# Side-chain changes in a nanobody designed against LexA

The target is the bacterial SOS-response repressor and protease LexA, possibly a single domain of it.

Target sequence: MLALSIVLKENRTNSNLSQEELAYRSNLDRIYISLLERGKRKPTLHALFSISSGLEIKTSDLIKQIESLL

Starting nanobody (VHH) sequence: EVQLVESGGGLVQPGRSLTLSCAASGFTGTPARSGWYRQAPGKQRELVAAITSVIIAYADSVKGRFTISRDNAKNSIYLQMNSLRPEDTALYYCAATEREGWRRYWGQGTQVTVSS

Co-folded model of the target and the binder:
């Protein structure tokens, strides 16, 4: 939970995306992105693929970053 | 090659403070991520605080009491631990992640014991 919130917020910020912009790109709700970044929601596998697509990185890279914080 | 060396642990009474330090050497630049982890006996290691170029994050259990900071000139990160509680007793590890490949390096740990 904390690991994902760190990775998501860092990648979004480095891509200069607001939560709303990332949500739009990912076809997800902005509130869902906010909950993930606050560690208040567990992501589905679908959500991880959608978010990595919105960030324009491979899902495997996103997961590797998360694993490096566990 | 890469080394992380923690210091500053000890035995303290509840309510007191400690500052942990972690000196890094062997990196070819600023690590992508740095952080403090802790592991109590019989429990899994947990991330306590992390610092990157753009964010600082804390575990809920330490928010408002612990502060992570970084001094890039000294290649060091710090953990200021205030209002210590018995449940903060653990072996504290410094960790840093390189930018390419996300390889994580660990220190050997410094013990913090909070007991009345």
């Amino acid at each position: 939970m904390l690991a994902l919130s760190i990775v998501l917020k860092e990648n979004r910020t480095n891509s200069n995306l607001s939560q709303e912009e990332l949500a739009y790109r990912s076809n997800l709700d902005r509130i869902y992105i906010s909950l993930l970044e606050r560690g208040k929601r567990k992501p589905t596998l679908h959500a991880l693929f959608s978010i990595s697509s919105g960030l324009e990185i491979k899902t495997s890279d996103l997961i590797k970053q998360i694993e490096s914080l566990l | 090659e890469v080394q992380l060396v923690e210091s500053g642990g000890g035995l303290v009474q509840p309510g007191r403070s400690l500052t942990l330090s972690c000196a890094a050497s062997g990196f070819t630049g600023t690590p992508a991520r740095s952080g403090w982890y802790r592991q109590a006996p019989g429990k899994q290691r947990e991330l306590v605080a992390a610092i990157t170029s753009v964010i600082i994050a804390y575990a809920d259990s330490v928010k408002g009491r612990f502060t992570i900071s970084r001094d890039n000139a000294k290649n060091s990160i710090y953990l200021q631990m205030n209002s210590l509680r018995p449940e903060d007793t653990a072996l504290y590890y410094c960790a840093a992640t390189e930018r390419e490949g996300w390889r994580r390096y660990w220190g050997q740990g410094t013990q913090v014991t909070v007991s009345s």

The site spans two helical stretches of the target. The nanobody's CDR2 covers target Ile6, Lys9, Glu10 and Thr13, while CDR3 lies along the target's C-terminal stretch, from Asp61 to Leu70. Binder Arg33 in CDR1 bridges the two. Numbering is sequential along each chain and follows no antibody scheme.

All structures and changes in binding described here are computed, not measured. Each trial alters the parent, meaning the best design so far, and residues belong to the binder unless assigned to the target.

## Trial 1. Ala32Pro and Arg104Lys

The prediction for Ala32Pro with Arg104Lys places the pair about level with the parent. In CDR3, lysine keeps arginine's hydrogen bonds to the backbone of target Ser68 and Leu70 and adds packing against target Leu69. CDR1 position 32 only grazes target Glu10 as either residue. Neither change is kept.

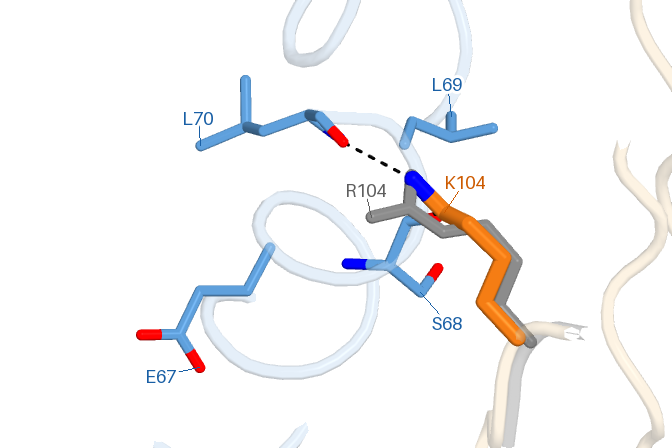
Arg104Lys beside target Glu67, Ser68, Leu69 and Leu70, with the old side chain gray, the new one orange and target residues blue. These views use one predicted model apiece and draw its polar contacts as dashes; some don't hold up in repeat predictions, and the text doesn't count them.

## Trial 2. Arg104Asn

Against the parent, the Arg104Asn variant roughly ties on predicted affinity. The shorter amide still bonds to the target backbone at Ser68 but no longer at Leu70. A new hydrogen bond from Arg33 to target Ser68 may compensate. The parent stays.

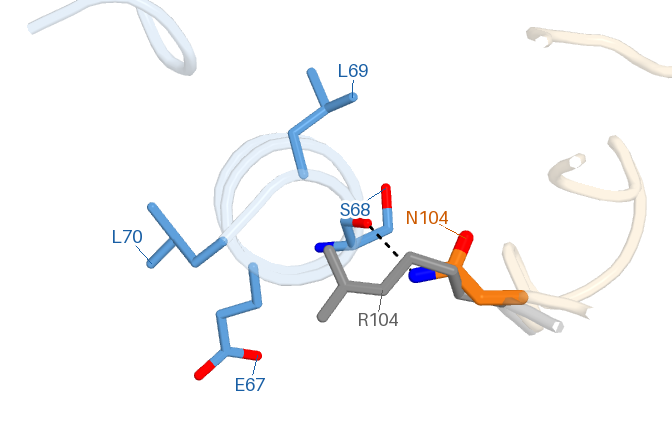
Arg104Asn with target Glu67, Ser68, Leu69 and Leu70.

## Trial 3. Thr52Ser and Ile55Ala

Adding Thr52Ser and Ile55Ala to CDR2 is expected to weaken binding. Serine loses threonine's packing against target Glu10, although Ala55 still meets target Ile6 and Lys9. Ala57 stops packing against target Ile6, and Arg33 loses its bond to the backbone of target Gln65. This trial cannot separate the two changes, and both are dropped.

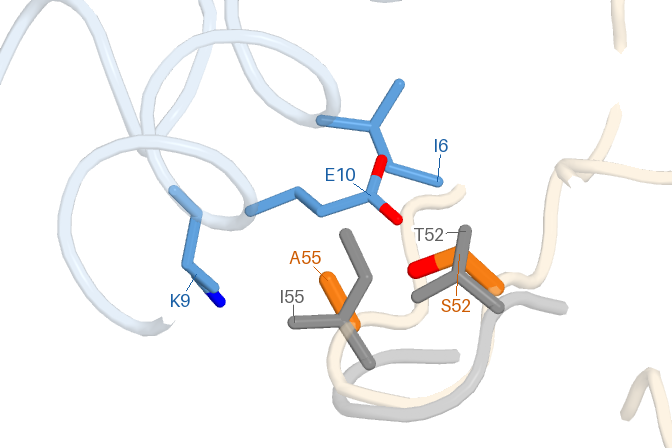
Ile55Ala and Thr52Ser with target Ile6, Lys9 and Glu10.

## Trial 4. Val54Leu and Thr97Val

Modelling places Val54Leu with Thr97Val above the parent. In CDR2, Val54 touches target Glu10 and Thr13, whereas leucine rests on the latter, and Thr52 gains a hydrogen bond to target Glu10. In CDR3, valine replaces threonine's hydroxyl with a methyl and packs against target Ser68, previously only brushed. Either change could be responsible, and both enter the new parent.

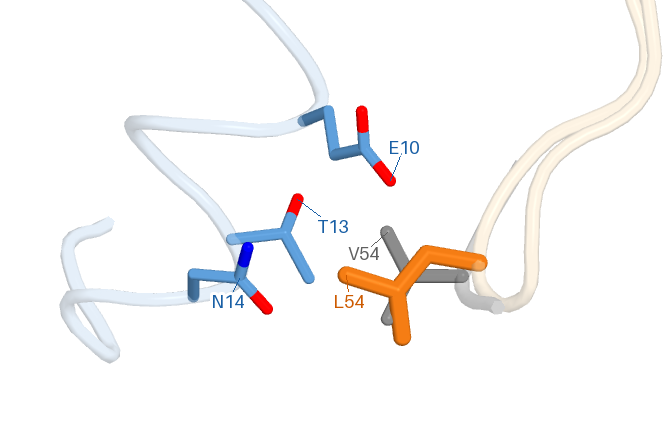
Val54Leu with target Glu10, Thr13 and Asn14.

## Trial 5. Ala57Gly and Arg103Thr

The variant carrying Ala57Gly and Arg103Thr about matches the parent in computed affinity. Removing the methyl at CDR2 position 57 loosens contact with target Ile6, while Leu54 picks up target Asn14. CDR3 position 103 has no persistent target contact in either form. The parent is retained.

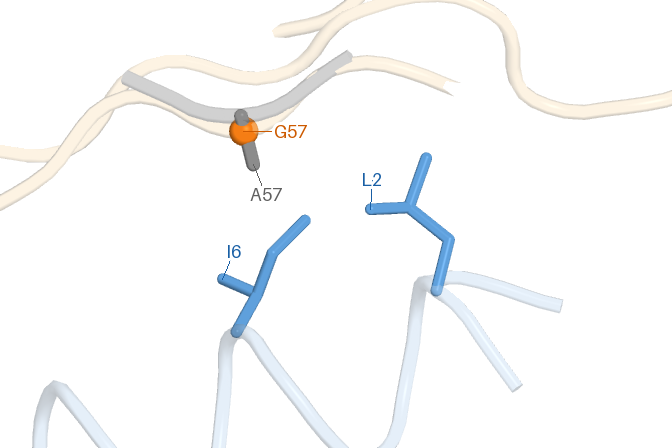
Ala57Gly with target Leu2 and Ile6.

## Trial 6. Thr52Ser

Introducing Thr52Ser alone is predicted to make binding weaker. The hydroxyl still bonds to target Glu10, but packing against that residue disappears, as does a hydrogen bond from the Gly101 backbone to target Lys64. Threonine's methyl seems useful in this parent, which is kept.

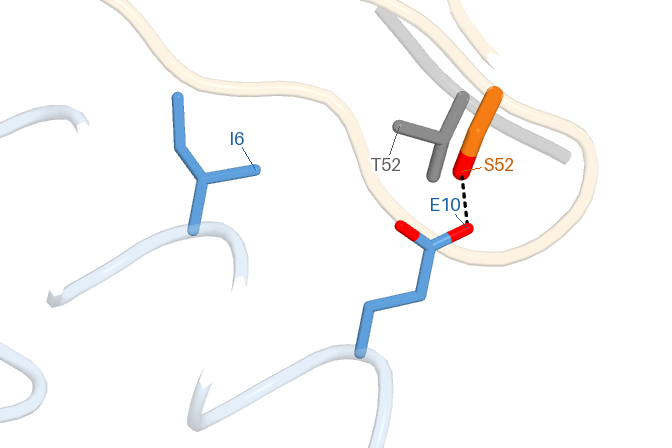
Thr52Ser with target Ile6 and Glu10.

## Trial 7. Ile55Trp

The prediction for Ile55Trp puts it far below the parent. Isoleucine lies against target Ile6 and Lys9, whereas the variant cannot be placed reliably on the target. The indole may be too bulky to sit against this helix, and the change is discarded.

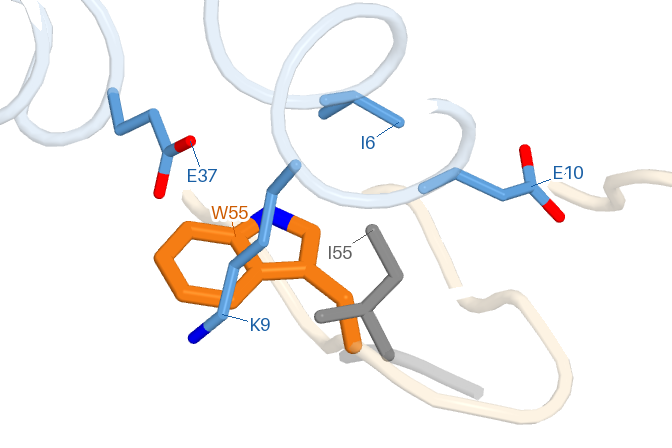
Ile55Trp with target Ile6, Lys9, Glu10 and Glu37.

## Trial 8. Tyr58Trp and Gly101Val

Against the parent, Tyr58Trp with Gly101Val loses on predicted affinity. Either ring at CDR2 position 58 only skims target Leu2. In CDR3, Val101 lacks glycine's backbone hydrogen bond to target Lys64, although Trp102 gains one to target Asp61. A branched residue may restrict the loop, but its effect is not isolated. Neither change is kept.

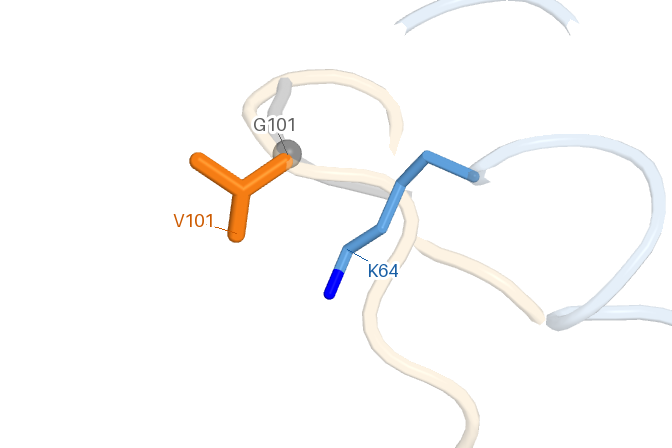
Gly101Val with target Lys64.

## Trial 9. Ile55Ala and Gly101Tyr

Adding Ile55Ala and Gly101Tyr is expected to weaken binding greatly. In the parent, Ile55 covers target Ile6 and Lys9, and Gly101 bonds to target Lys64. The variant yields no dependable bound structure, so contacts cannot show which change matters. The parent stands.

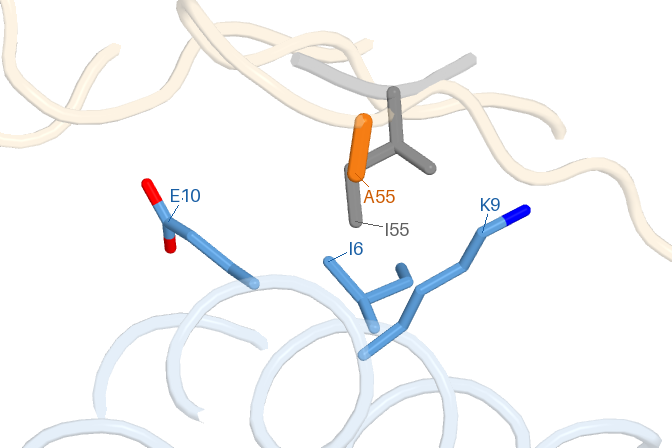
Ile55Ala with target Ile6, Lys9 and Glu10.

## Trial 10. Ala32Asp and Thr52Ala

Computation ranks Ala32Asp with Thr52Ala below the parent. Ala52 still touches target Glu10 but has no hydroxyl to bond with it, and Asp32 loses alanine's faint contact there. Ser53 and the Leu54 backbone form new hydrogen bonds to that glutamate, while Arg33 loses its salt bridge to it. The missing hydroxyl or the added negative charge could be the cause, and both changes are dropped.

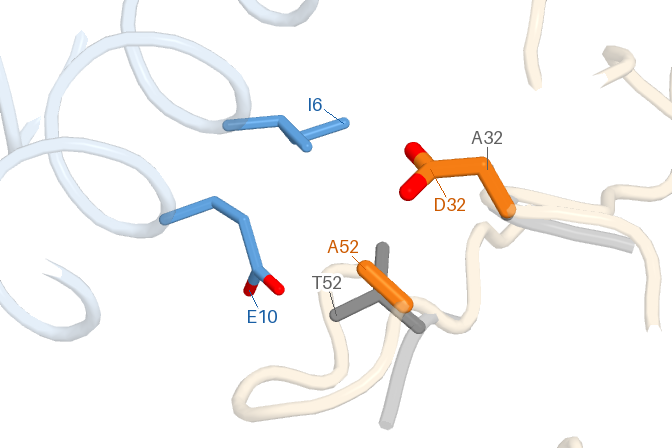
Thr52Ala and Ala32Asp with target Ile6 and Glu10.

## Trial 11. Ala57Phe and Trp102Asn

The variant with Ala57Phe and Trp102Asn loses heavily to the parent on computed affinity. Its position on the target is uncertain. Phenylalanine may crowd target Ile6, where alanine fits, and asparagine offers much less surface than the indole lying on target Lys64 and Gln65. The parent is unchanged.

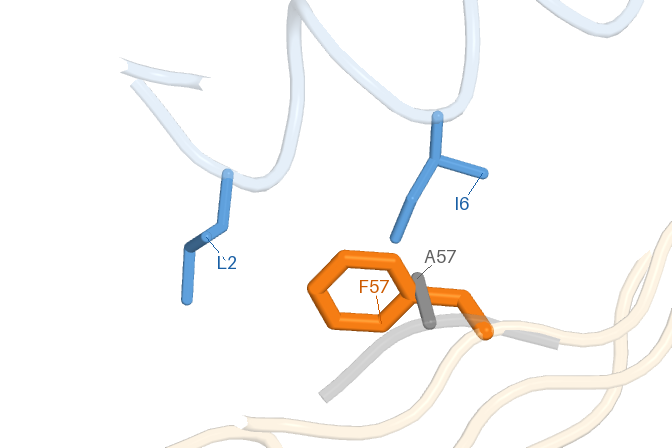
Ala57Phe with target Leu2 and Ile6.

## Trial 12. Trp102Gly and Arg104Trp

Putting Trp102Gly and Arg104Trp into CDR3 is predicted to make binding far weaker. No reliable complex emerges. The changes remove both the ring covering target Lys64 and Gln65 and the arginine that bonds to the target's terminal backbone, plausibly undoing this loop's hold. Neither is carried forward.

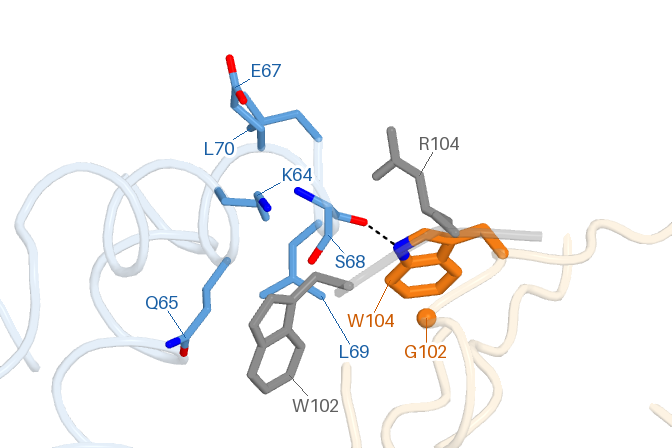
Arg104Trp and Trp102Gly with target Lys64, Gln65, Ser68 and Leu70.

## Trial 13. Ala57Val

Modelling of Ala57Val places it far below the parent. Alanine sits against target Ile6, but with valine no convincing binding arrangement is found. Since glycine is tolerated and the phenylalanine-containing variant also fares badly, space here appears tight. Ala57 stays.

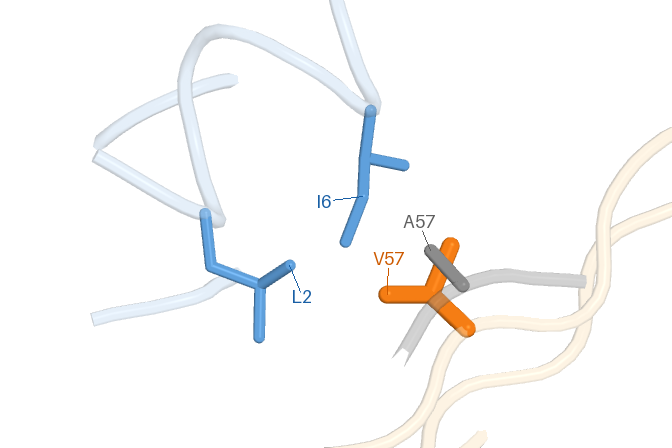
Ala57Val with target Leu2 and Ile6.

## Trial 14. Glu100Arg

Against the parent, Glu100Arg roughly ties on predicted affinity. Neither side chain at this CDR3 position engages the target consistently, which probably explains why reversing the charge matters little. Nearby, Trp102 gains a hydrogen bond to target Asp61 as Gly101 loses its bond to target Lys64. The change is not adopted.

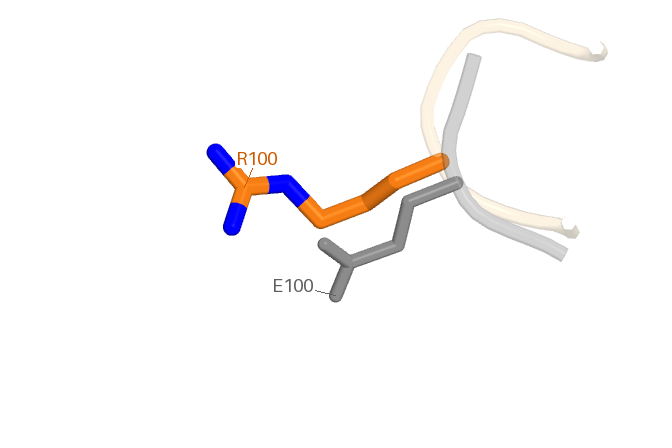
Glu100Arg, with no target residue near enough to draw.

## Trial 15. Arg33Gly and Ser53Gly

Adding Arg33Gly and Ser53Gly is expected to weaken binding sharply. Gly33 gives up the salt bridge to target Glu10, the hydrogen bond to target Gln65 and the packing against target Gln65 and Leu69. CDR2 position 53 is marginal to the interface before and after, so emptying position 33 is the likelier cause, though it is not tested alone. The parent remains.

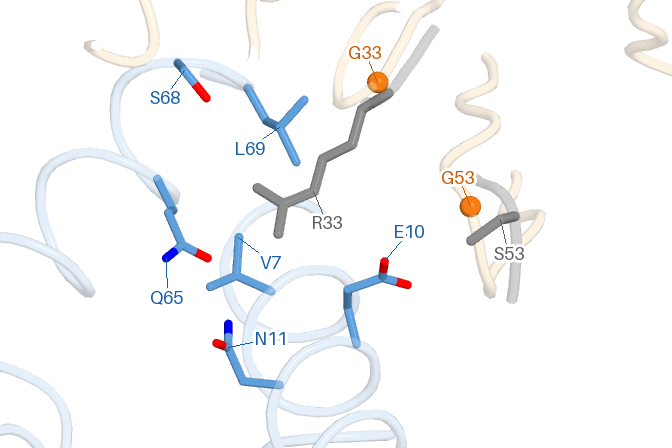
Arg33Gly and Ser53Gly with target Val7, Glu10, Gln65 and Leu69.

## Trial 16. Thr52Ser and Ile55Val

The prediction for Thr52Ser with Ile55Val falls below the parent. Valine preserves the contacts with target Ile6 and Lys9 and adds target Glu10. As in trial 6, position 52 loses its packing and Gly101 its hydrogen bond, so serine could account for the decline. Both changes are set aside.

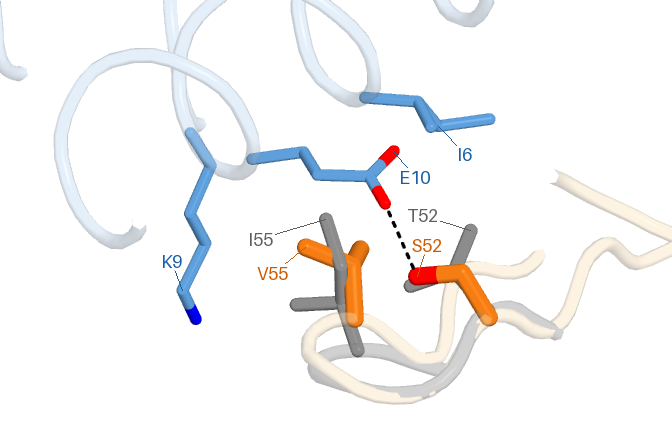
Ile55Val and Thr52Ser with target Ile6, Lys9 and Glu10.

## Trial 17. Arg33Tyr and Thr52Ser

Against the parent, Arg33Tyr with Thr52Ser wins on predicted affinity. Tyrosine forfeits the salt bridge but lies against target Ile6, Glu10 and Leu69 and still hydrogen bonds to target Gln65. Ser52 keeps the bond to target Glu10, Leu54 reaches target Asn14, and Trp102 engages target Asp61.

Because Thr52Ser alone is unfavorable in this same parent, the gain points to Tyr33. Its ring probably suits the nonpolar surface between the target helices better than a charged group does. Both changes pass into the new parent.

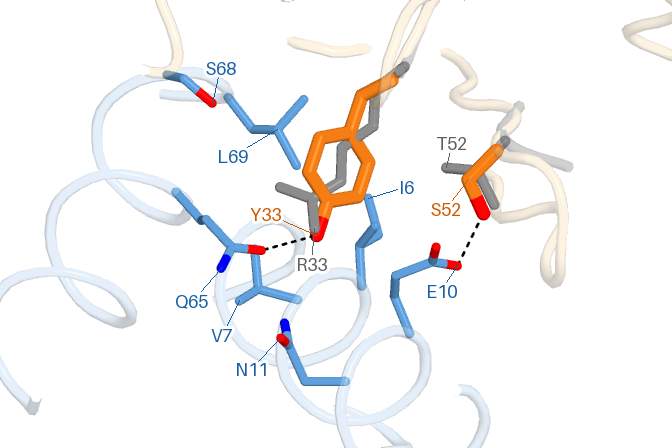
Arg33Tyr and Thr52Ser with target Ile6, Val7, Glu10, Gln65 and Leu69.

## Trial 18. Leu54Arg and Arg104Val

Introducing Leu54Arg and Arg104Val is expected to leave binding about the same. Arg54 retains leucine's packing against target Glu10, Thr13 and Asn14 and adds a hydrogen bond to the last. Val104 still touches target Ser68 but cannot make arginine's bonds to the target backbone. The effects may cancel or may both be small, and the parent is kept.

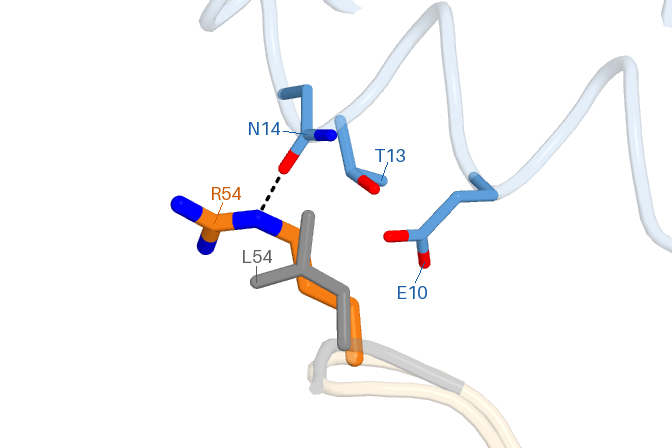
Leu54Arg with target Glu10, Thr13 and Asn14.

## Trial 19. Ile55Ala

Modelling of Ile55Ala places it above the parent. Alanine maintains isoleucine's contacts with target Ile6, Lys9 and Glu10. New packing appears around it: Tyr33 on target Val7, Ala50 on target Ile6 and Ser52 on target Glu10. The smaller side chain may let its neighbors settle closer to the helix.

The same change appears in unfavorable pairs in trials 3 and 9, both with Arg33 present, so its value may depend on the surrounding residues. Here it is carried forward.

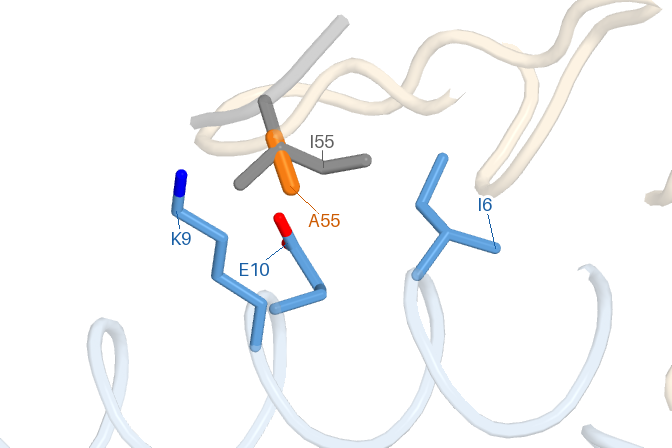
Ile55Ala with target Ile6, Lys9 and Glu10.

## Final design

The best design carries Arg33Tyr, Thr52Ser, Val54Leu, Ile55Ala and Thr97Val. It is predicted to bind far better than the starting nanobody, and its interface is modelled with confidence.

Final sequence: EVQLVESGGGLVQPGRSLTLSCAASGFTGTPAYSGWYRQAPGKQRELVAAISSLAIAYADSVKGRFTISRDNAKNSIYLQMNSLRPEDTALYYCAAVEREGWRRYWGQGTQVTVSS

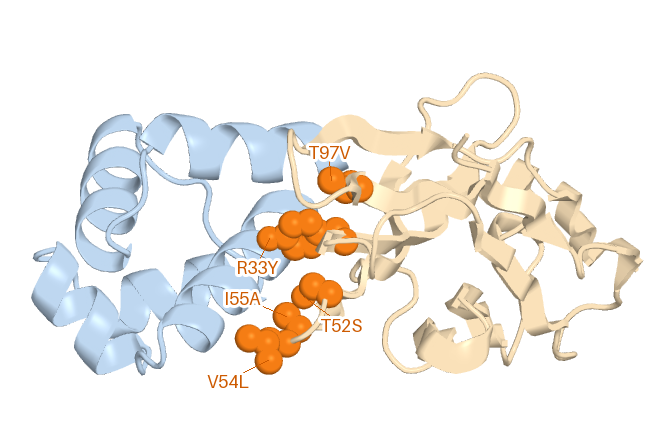
The whole final complex, with the target pale blue, the binder pale orange and side chains that differ from the start as orange spheres.

## What the target wants from a binder

The predictions favor tyrosine at position 33, where a ring spans target Ile6, Val7, Glu10 and Leu69 and a hydrogen bond reaches target Gln65. In CDR2, they favor hydrogen bond donors around target Glu10, supplied by Ser52, Ser53 and the Leu54 backbone. Position 54 accepts leucine or arginine over target Thr13 and Asn14. Near target Ile6, small side chains do best: alanine at 57 and, with Tyr33 and Ser52 present, alanine at 55.

Along the target's C-terminal stretch, the favored design keeps Gly101 beside Trp102, whose indole meets target Asp61, Lys64 and Gln65. Val97 rests on target Ser68, and framework Tyr37 holds target Leu69. Position 104 accepts several side chains, while 100 and 103 appear to contribute little.

The predictions argue against tryptophan at 55, valine or probably anything larger at 57, and serine at 52 while Arg33 remains. On the less direct evidence of paired changes, they also disfavor stripping the large side chains from 33 or 102 and adding bulk at 101.